# Mutating a minibinder against a UPF0149 family protein

The target is a UPF0149 family protein from Ectothiorhodospiraceae.

Target sequence: MPSLSTPLSDEELNRLDEFLLADTVPESAMPLSTLDGYLTALALNPDLIPPSEWLPWVWDMDEGEARPEFETQEQAQAILELIMRHYADVNAAVMEGQVDPLFVGNDEQDLTLVDLWCGGFMLAVDVFGEPWWSALLEESPEMLEPIITHAESEDLETVHDVASLKARAPAEAPAAIEAALDSLCDYFVPLREAAARARIETYRREEPKVGRNDPCPCGSGRKFKKCCGGAPPLH

Starting binder sequence: MLEEEVEEFKEYVIVLIEEVEDEADKKSLREMAEDIEEKLESGEITERNAIDRFNILYLYIDMQYVVKLMFE

Predicted structure:
Amino acid sequence: MPSLSTPLSDEELNRLDEFLLADTVPESAMPLSTLDGYLTALALNPDLIPPSEWLPWVWDMDEGEARPEFETQEQAQAILELIMRHYADVNAAVMEGQVDPLFVGNDEQDLTLVDLWCGGFMLAVDVFGEPWWSALLEESPEMLEPIITHAESEDLETVHDVASLKARAPAEAPAAIEAALDSLCDYFVPLREAAARARIETYRREEPKVGRNDPCPCGSGRKFKKCCGGAPPLH
Amino acid sequence: MLEEEVEEFKEYVIVLIEEVEDEADKKSLREMAEDIEEKLESGEITERNAIDRFNILYLYIDMQYVVKLMFE
């Protein structure tokens, strides 16, 4: 089994993208660039959102309900491991403040399309927005402006000419999005670290924040000293 | 102290690993946790990076559950 810390090769990225676009996957599933944007926003979130909650949207951006048809359990395991390895790589990049978005390129026209990436990012912001993304949008909505601007792009299926493609690929958009990501990392990484510590402390229940005569936080209605605080907490 | 934080995250993840019912899955997860520790001890990764990798291993355990639900 490959290490979760190993970034995907170009061949592995292509294999994941090919699966996401296959007829056995719902039409509303995320292509690779959209998945990268989605995972980036998930990684920024101070809440640790598990695959059981976020994978449904990978397969169905509209409602999170349709599912792919896997040929075997081994195929499902392999695809989900590619997704998790890519998530781990994105997460590491977030923690280092060095996010490198996977935009769609057109080398013949020297174009970089950012809209699929931004759409995936904003889906995560919308679906998993409380409380952290909602708070950011209330406090500093300008931090998301470069990403929001391009998440509202028109349907790709209706764009067939070069002039329309150029209109969707402003030369300044990639740099503006990357600068926004630097700011988002500065904002969220400390919050992610604080949230991680808080989750562990809650799980351990090692140090009570309650006075001995206060009502017990377990909800029993007894004084803390007569309930959970009368003996060392079990693990 | 970051050393204490790494140990705390590791202990939490190990509890979750030991609760996994499938012995082959449990063995694979233990090997992943051991790899993180080996890389930390060798200096290949920092303590902060080790904490992140244990968080990722936690998510991988949840992903394994998703795979099982798909084939029930």

All structures and binding changes described here are computational predictions, not experimental observations.

## 1. Leucine 59 to glutamate, phenylalanine 71 to tyrosine

On binder helix 3, Leu59 rests against target Leu48, Pro50, Pro51 and Tyr87, and Phe71 against target Thr72, Gln73 and Ala76. Status of the mutant: predicted affinity greatly diminished, so the starting design remains the parent.

Tyr71 keeps the same neighbours, but Glu59 loses target Pro50 and Tyr87. Placing a charge in this nonpolar patch is the likelier problem.

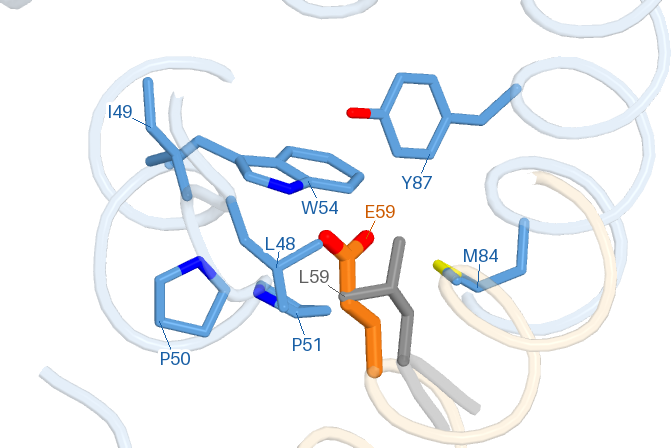
Leucine 59 (gray) to glutamate (orange), with target Leu48, Pro50, Pro51 and Tyr87 (blue). Dashes in these pictures mark polar contacts in a single prediction; the description keeps to bonds found in a majority of the models.

## 2. Tyrosine 12 to histidine, tyrosine 60 to phenylalanine

Binder Tyr12, on helix 1, touches target Tyr203. Tyr60, on helix 3, touches target Leu4 and hydrogen-bonds to Gln77 and Glu81. For this mutant, modelled binding improves, and it becomes the parent.

His12 adds target Ile200, while Phe60 gives up both hydrogen bonds and lies against target Leu4 and Met84. Those nonpolar neighbours may prefer a ring without a hydroxyl, though either mutation could supply the gain.

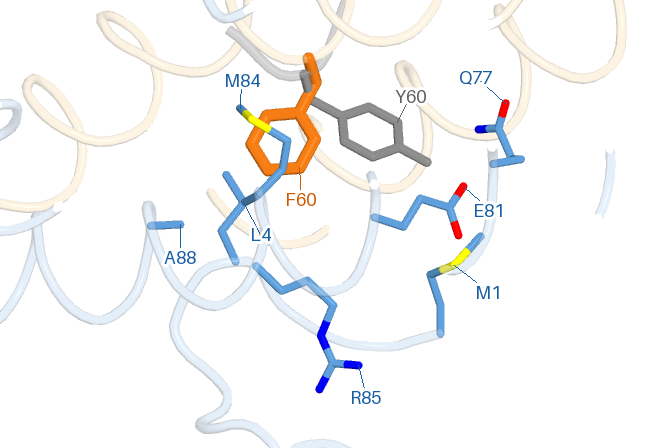
Tyrosine 60 to phenylalanine, with target Leu4, Gln77, Glu81 and Met84.

## 3. Phenylalanine 9 to leucine, glutamate 11 to arginine

On binder helix 1, Phe9 covers target Ala196, Arg197 and Ile200, while Glu11 has no lasting contact. The pair is predicted to improve binding and is carried forward.

Leu9 keeps only target Ile200, and Arg11 grazes target Glu207 and Pro208. Binder Arg48 also gains a salt bridge to target Glu96. A smaller residue at 9 may let the helix settle better, but its effect is not isolated.

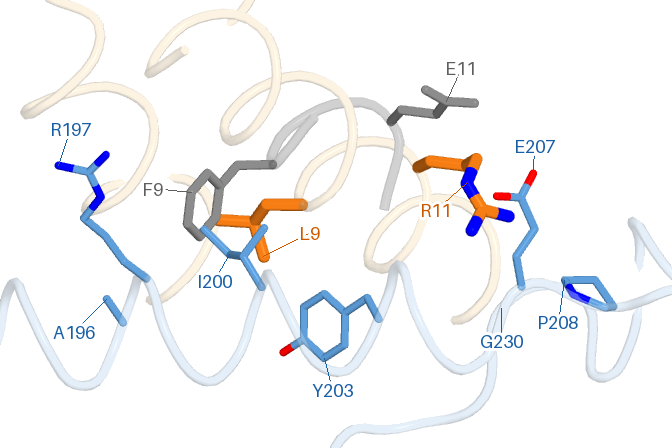
Phenylalanine 9 to leucine and glutamate 11 to arginine, with target Ala196, Arg197, Ile200 and Glu207.

## 4. Serine 28 to valine, methionine 70 to asparagine

Consider binder Ser28, which brushes target Pro2 from helix 2, and Met70, which meets target Phe70 from the end of helix 3. Mutating them leaves predicted binding about the same, and the parent stays.

Val28 only skims target Met1, and Asn70 nearly lets go of target Phe70, suggesting that this peripheral packing contributes little.

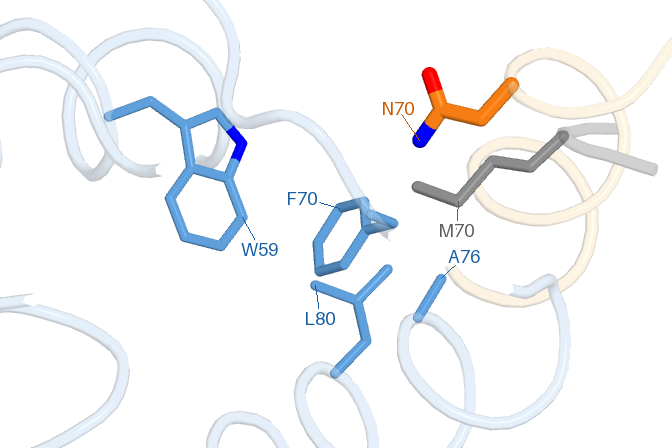
Methionine 70 to asparagine, with target Trp59, Phe70, Ala76 and Leu80.

## 5. Glutamate 4 to tyrosine, aspartate 62 to asparagine

Binder Glu4, on helix 1, just reaches target Arg204. Asp62, on helix 3, lies against target Pro50 and Pro51 and hydrogen-bonds to the backbone and side chain of Ser52. Applied to the parent, these mutations are predicted to be roughly neutral and are not kept.

Tyr4 gains packing and a hydrogen bond with target Arg204. Asn62 preserves the aspartate's contacts, so hydrogen bonding probably matters more than charge there.

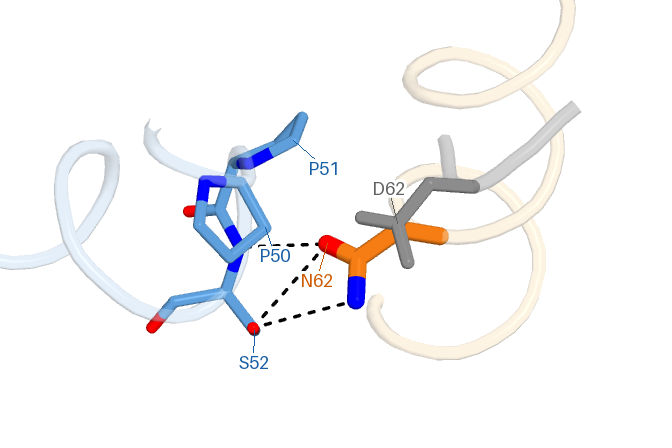
Aspartate 62 to asparagine, with target Pro50, Pro51 and Ser52.

## 6. Glutamate 8 to aspartate, serine 28 to asparagine

Binder Glu8, on helix 1, lies along target Ile200, Tyr203 and Arg204, while Ser28 grazes target Pro2. Status of the mutant: computed affinity essentially retained, parent unchanged.

Asp8 loses target Tyr203 but forms a salt bridge with Arg204, possibly an even trade. Asn28 has no stable contact.

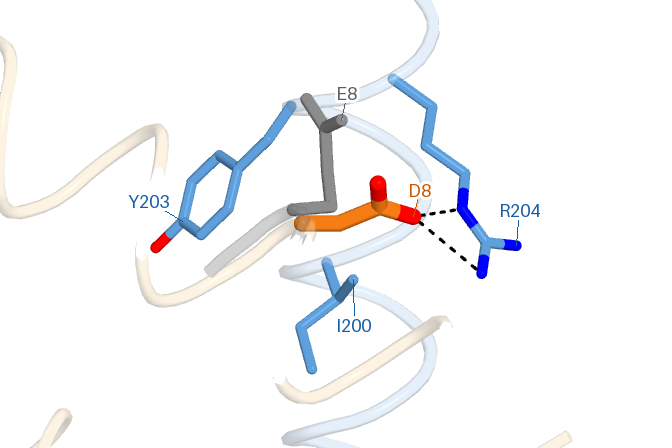
Glutamate 8 to aspartate, with target Ile200, Tyr203 and Arg204.

## 7. Glutamate 19 to aspartate, isoleucine 51 to proline

Binder Glu19, on helix 1, has no regular target partner, and Ile51, on helix 3, touches target Ile200. For this mutant, predicted binding deteriorates sharply, and it is dropped.

Asp19 remains unengaged. Pro51 touches target Ala196 and Ile200, but the binder shifts and its Arg48 loses target Met95. Proline lacks the backbone NH needed for helical hydrogen bonding and probably distorts helix 3.

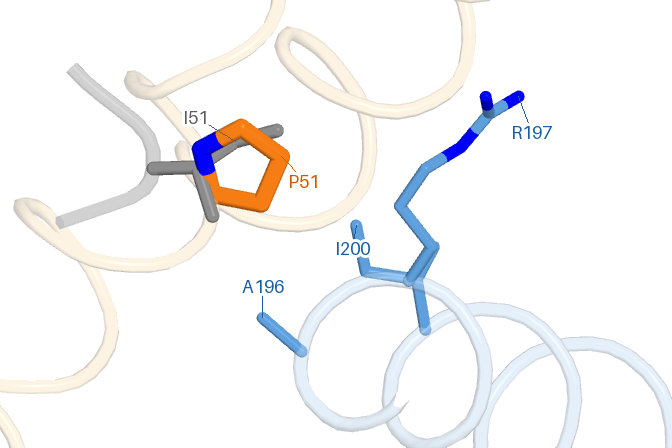
Isoleucine 51 to proline, with target Ala196, Arg197 and Ile200.

## 8. Isoleucine 56 to asparagine, lysine 68 to asparagine

On binder helix 3, Ile56 contacts target Leu4, Tyr87, Ala88 and Asn91, while Lys68 makes no persistent contact. The pair is expected to improve binding, and the mutant becomes the parent.

Asn56 keeps only target Ala88, Asn68 brushes target Gln73, and binder Arg53 gains a hydrogen bond to target Ser5. With so much packing lost, the contacts do not readily explain the gain.

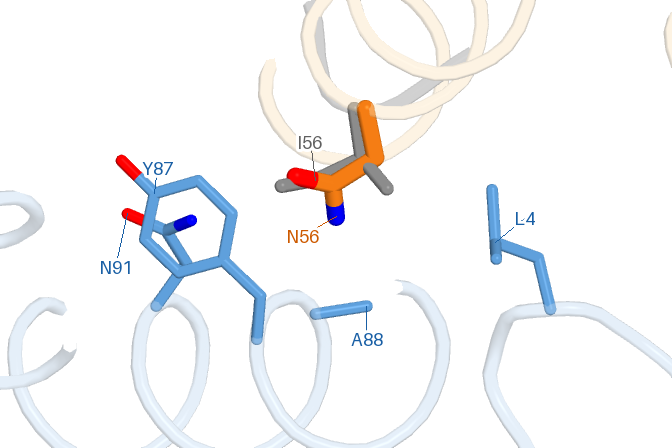
Isoleucine 56 to asparagine, with target Leu4, Tyr87, Ala88 and Asn91.

## 9. Leucine 59 to phenylalanine, phenylalanine 60 to histidine

Take two binder neighbours: Leu59 sits on target Leu48, Pro51 and Tyr87, and Phe60 on target Met1, Leu4, Glu81 and Met84. Mutating both hurts predicted binding badly, so the parent stands.

Phe59 adds target Ile49, Pro50 and Met84, while His60 loses target Met1 and Met84. Binder Arg48 also leaves target Met95. The bulkier residue at 59 may displace the helix, and polar histidine may suit the methionines poorly.

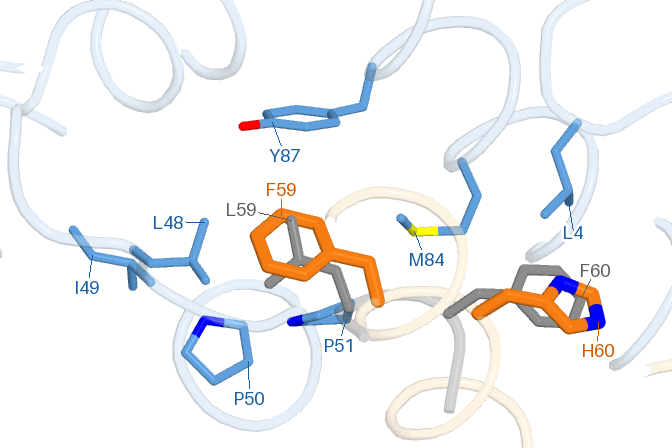
Leucine 59 to phenylalanine and phenylalanine 60 to histidine, with target Leu4, Leu48, Pro51, Met84 and Tyr87.

## 10. Glutamate 8 to threonine, arginine 11 to leucine

Binder Glu8 now touches target Ile200 and Arg204, and Arg11 has no consistent partner. Applied together, the mutations are predicted to be about neutral for binding, and neither is kept.

Thr8 adds target Tyr203, Leu11 reaches target Glu207 and Phe224, and binder Ile14 meets target Cys228. Extra contact with the target's C-terminal region seems to be worth little.

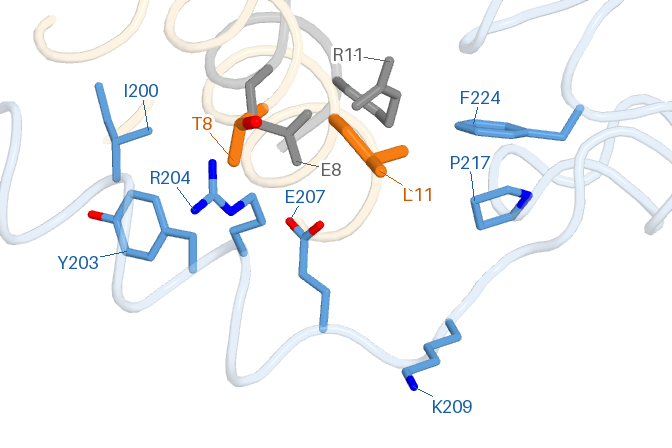
Glutamate 8 to threonine and arginine 11 to leucine, with target Ile200, Tyr203, Arg204, Glu207 and Phe224.

## 11. Asparagine 49 to arginine, leucine 59 to valine

On binder helix 3, Asn49 skims target Met95 and Glu96, and Leu59 contacts target Leu48, Pro51 and Tyr87. Status of the mutant: predicted affinity diminished, parent retained.

Arg49 rests on target Met95. Val59 keeps leucine's partners and adds target Met84, but binder Asn55, Phe60 and Asp62 each lose a packing contact. The shorter, beta-branched valine may seat the helix less well, although Arg49 could share the cost.

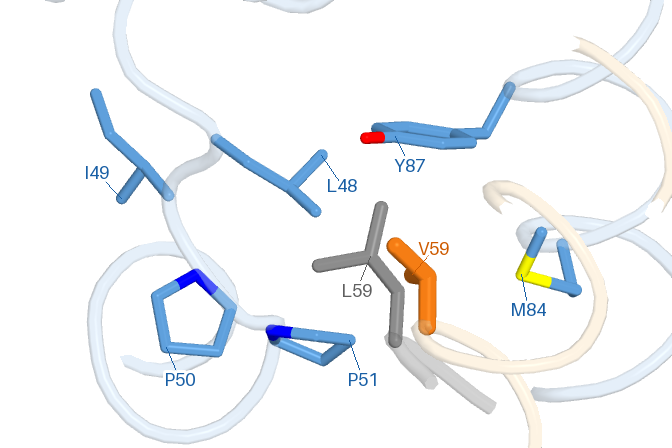
Leucine 59 to valine, with target Leu48, Pro51, Met84 and Tyr87.

## 12. Histidine 12 to phenylalanine, phenylalanine 60 to tyrosine

Binder His12 leans on target Tyr203 and hydrogen-bonds to Glu207, while binder Phe60 touches target Met1, Leu4, Glu81 and Met84. For this mutant, modelled binding deteriorates, and it is set aside.

Phe12 touches target Tyr203 and Pro233 but cannot make the hydrogen bond. Tyr60 regains its bonds to target Gln77 and Glu81 and loses both methionines. Those bonds may not repay the cost of stripping water from the hydroxyl. This agrees with mutant 2, but again both positions change together.

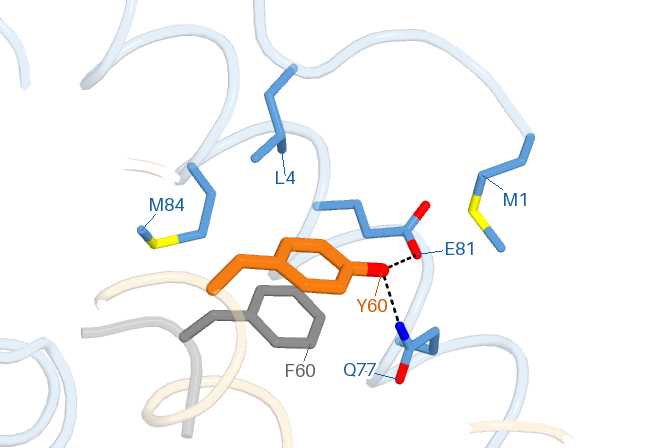
Phenylalanine 60 to tyrosine, with target Met1, Leu4, Gln77, Glu81 and Met84.

## 13. Leucine 9 to valine, leucine 59 to isoleucine

Binder Leu9 lies against target Ile200 and Tyr203, and Leu59 against target Leu48, Pro51 and Tyr87. The pair is predicted to impair binding severely and is discarded.

No reliable bound arrangement emerges, so there are no new contacts to interpret. Both replacements branch at the beta carbon, which may weaken the helices or spoil their fit.

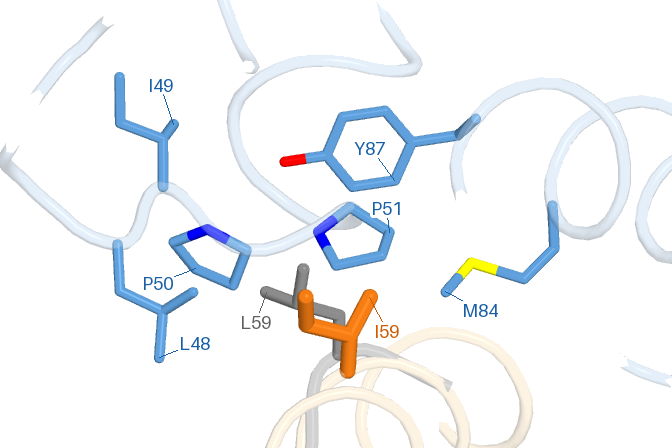
Leucine 59 to isoleucine, with target Leu48, Pro51, Met84 and Tyr87.

## 14. Histidine 12 to isoleucine, methionine 32 to glutamate

Consider binder His12, which engages target Tyr203 and Glu207, and Met32, which covers target Met1 and Leu4 from helix 2. Replacing them greatly hurts computed binding, and the parent stays.

Ile12 keeps target Tyr203 without the bond to Glu207, and binder Leu9 loses both its partners. Glu32 exchanges nonpolar packing for a hydrogen bond to target Ser3. Either disturbed patch could account for the drop.

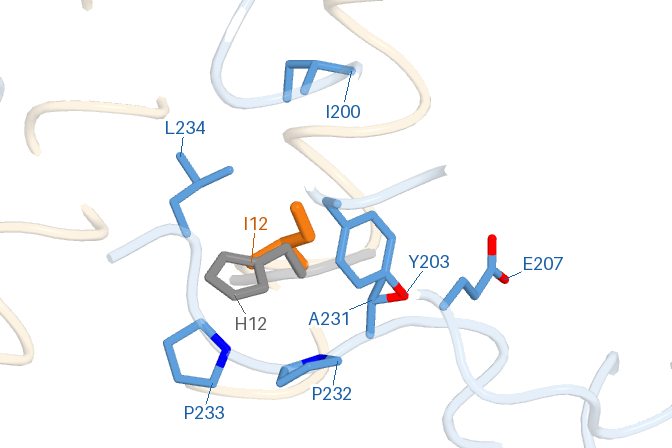
Histidine 12 to isoleucine, with target Ile200, Tyr203 and Glu207.

## 15. Glutamate 8 to aspartate, tyrosine 58 to glutamate

Binder Glu8 touches target Ile200 and Arg204, and Tyr58, on helix 3, touches target Leu48. Applied to the parent, the pair is predicted to be close to neutral and is not adopted.

Asp8 again forms a salt bridge with target Arg204, while Glu58 only brushes target Leu48 and Tyr203. The ring at 58 appears dispensable.

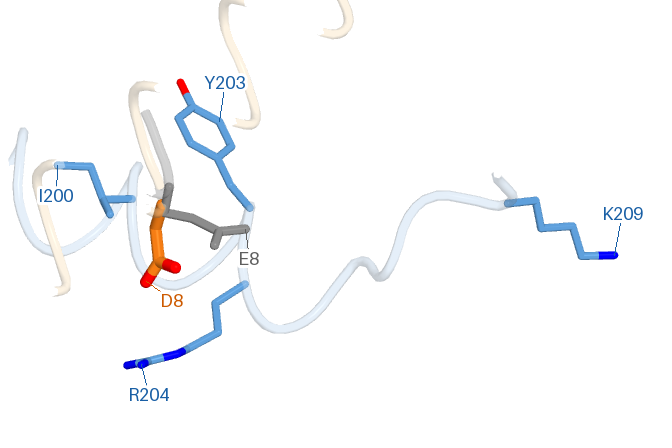
Glutamate 8 to aspartate, with target Ile200, Tyr203, Arg204 and Lys209.

## 16. Arginine 48 to phenylalanine, asparagine 49 to alanine

Early in binder helix 3, Arg48 rests on target Met95, hydrogen-bonds to its backbone and forms salt bridges with Glu96 and Glu193. Binder Asn49 grazes target Met95 and Glu96. Status of the mutant: expected affinity diminished, parent retained.

Phe48 hardly reaches target Glu193, and Ala49 holds no contact. Losing arginine's polar network on this acidic patch is the likely cause.

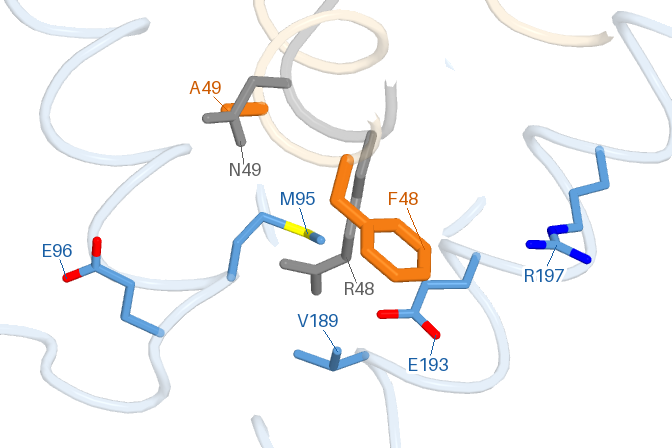
Arginine 48 to phenylalanine and asparagine 49 to alanine, with target Met95, Glu96 and Glu193.

## 17. Glutamate 8 to aspartate, leucine 59 to phenylalanine

Binder Glu8 contacts target Ile200 and Arg204, and Leu59 contacts target Leu48, Pro51 and Tyr87. For this mutant, predicted binding deteriorates steeply, and it is dropped.

Asp8 pairs with target Arg204 but leaves Ile200. Phe59 adds target Ile49 and Pro50, while binder Asp52, Arg53 and Asn55 lose contacts. Since Asp8 is tolerated in mutants 6 and 15, Phe59 is probably responsible, perhaps by crowding the site.

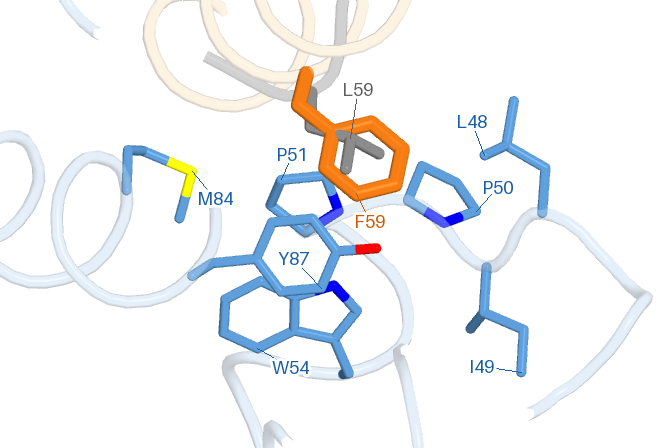
Leucine 59 to phenylalanine, with target Leu48, Ile49, Pro50, Pro51 and Tyr87.

## 18. Glutamate 5 to serine, aspartate 35 to serine

Binder Glu5, on helix 1, lies along target Arg197 and Ile200, and Asp35, on helix 2, skims target Ser3. The pair is predicted to impair binding and is not kept.

Ser5 retains only target Ile200, Ser35 has no lasting contact, and binder Phe60 loses target Met1. A long acidic side chain may complement target Arg197 better than serine does, though position 35 could also matter.

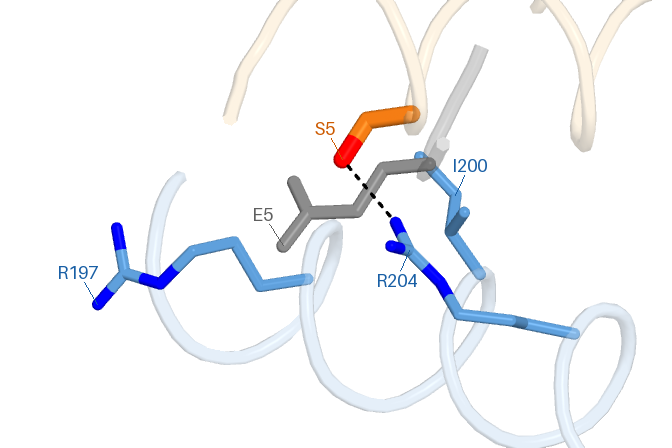
Glutamate 5 to serine, with target Arg197, Ile200 and Arg204.

## The final design and what the target wants

The best design is mutant 8, predicted to bind far better than the start, with a confidently modelled interface. It carries Leu9, Arg11, His12, Asn56, Phe60 and Asn68.

Final binder sequence: MLEEEVEELKRHVIVLIEEVEDEADKKSLREMAEDIEEKLESGEITERNAIDRFNNLYLFIDMQYVVNLMFE

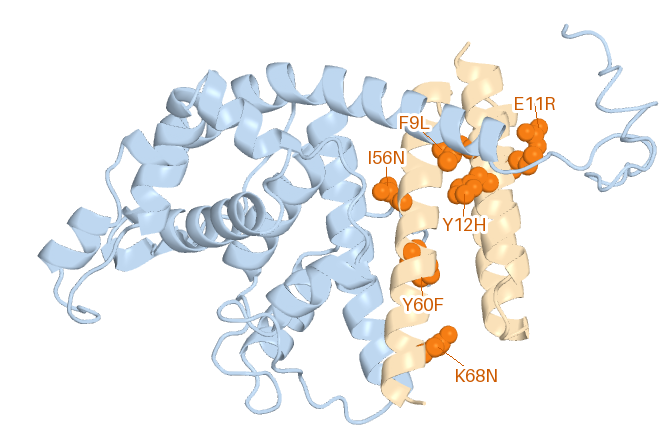
The final complex, with the target pale blue, the binder pale orange and side chains that differ from the start as orange spheres.

The predictions favor a nonpolar centre on binder helix 3, although paired mutations make each preference an inference. The clearest is leucine at 59, against target Leu48, Pro51 and Tyr87: every mutant with a charged, aromatic or beta-branched replacement fares worse. At 60, they favor phenylalanine over tyrosine or histidine, facing target Leu4 and Met84, with binder Met32 covering target Met1 and Leu4. Binder Met63, Gln64, Val66 and Val67 extend the interface but remain untested.

Around this centre, they favor arginine at 48 for target Met95, Glu96 and Glu193, and accept aspartate or asparagine at 62 for target Ser52. On helix 1, they favor Glu5, Leu9 and His12 along target Arg197, Ile200, Tyr203 and Glu207. Binder positions 4, 8, 11, 28, 58 and 70 appear tolerant, and 56 need not be hydrophobic.

The predictions argue against proline within helix 3, charge at binder positions 32 and 59, and bulk added merely to touch more of the target.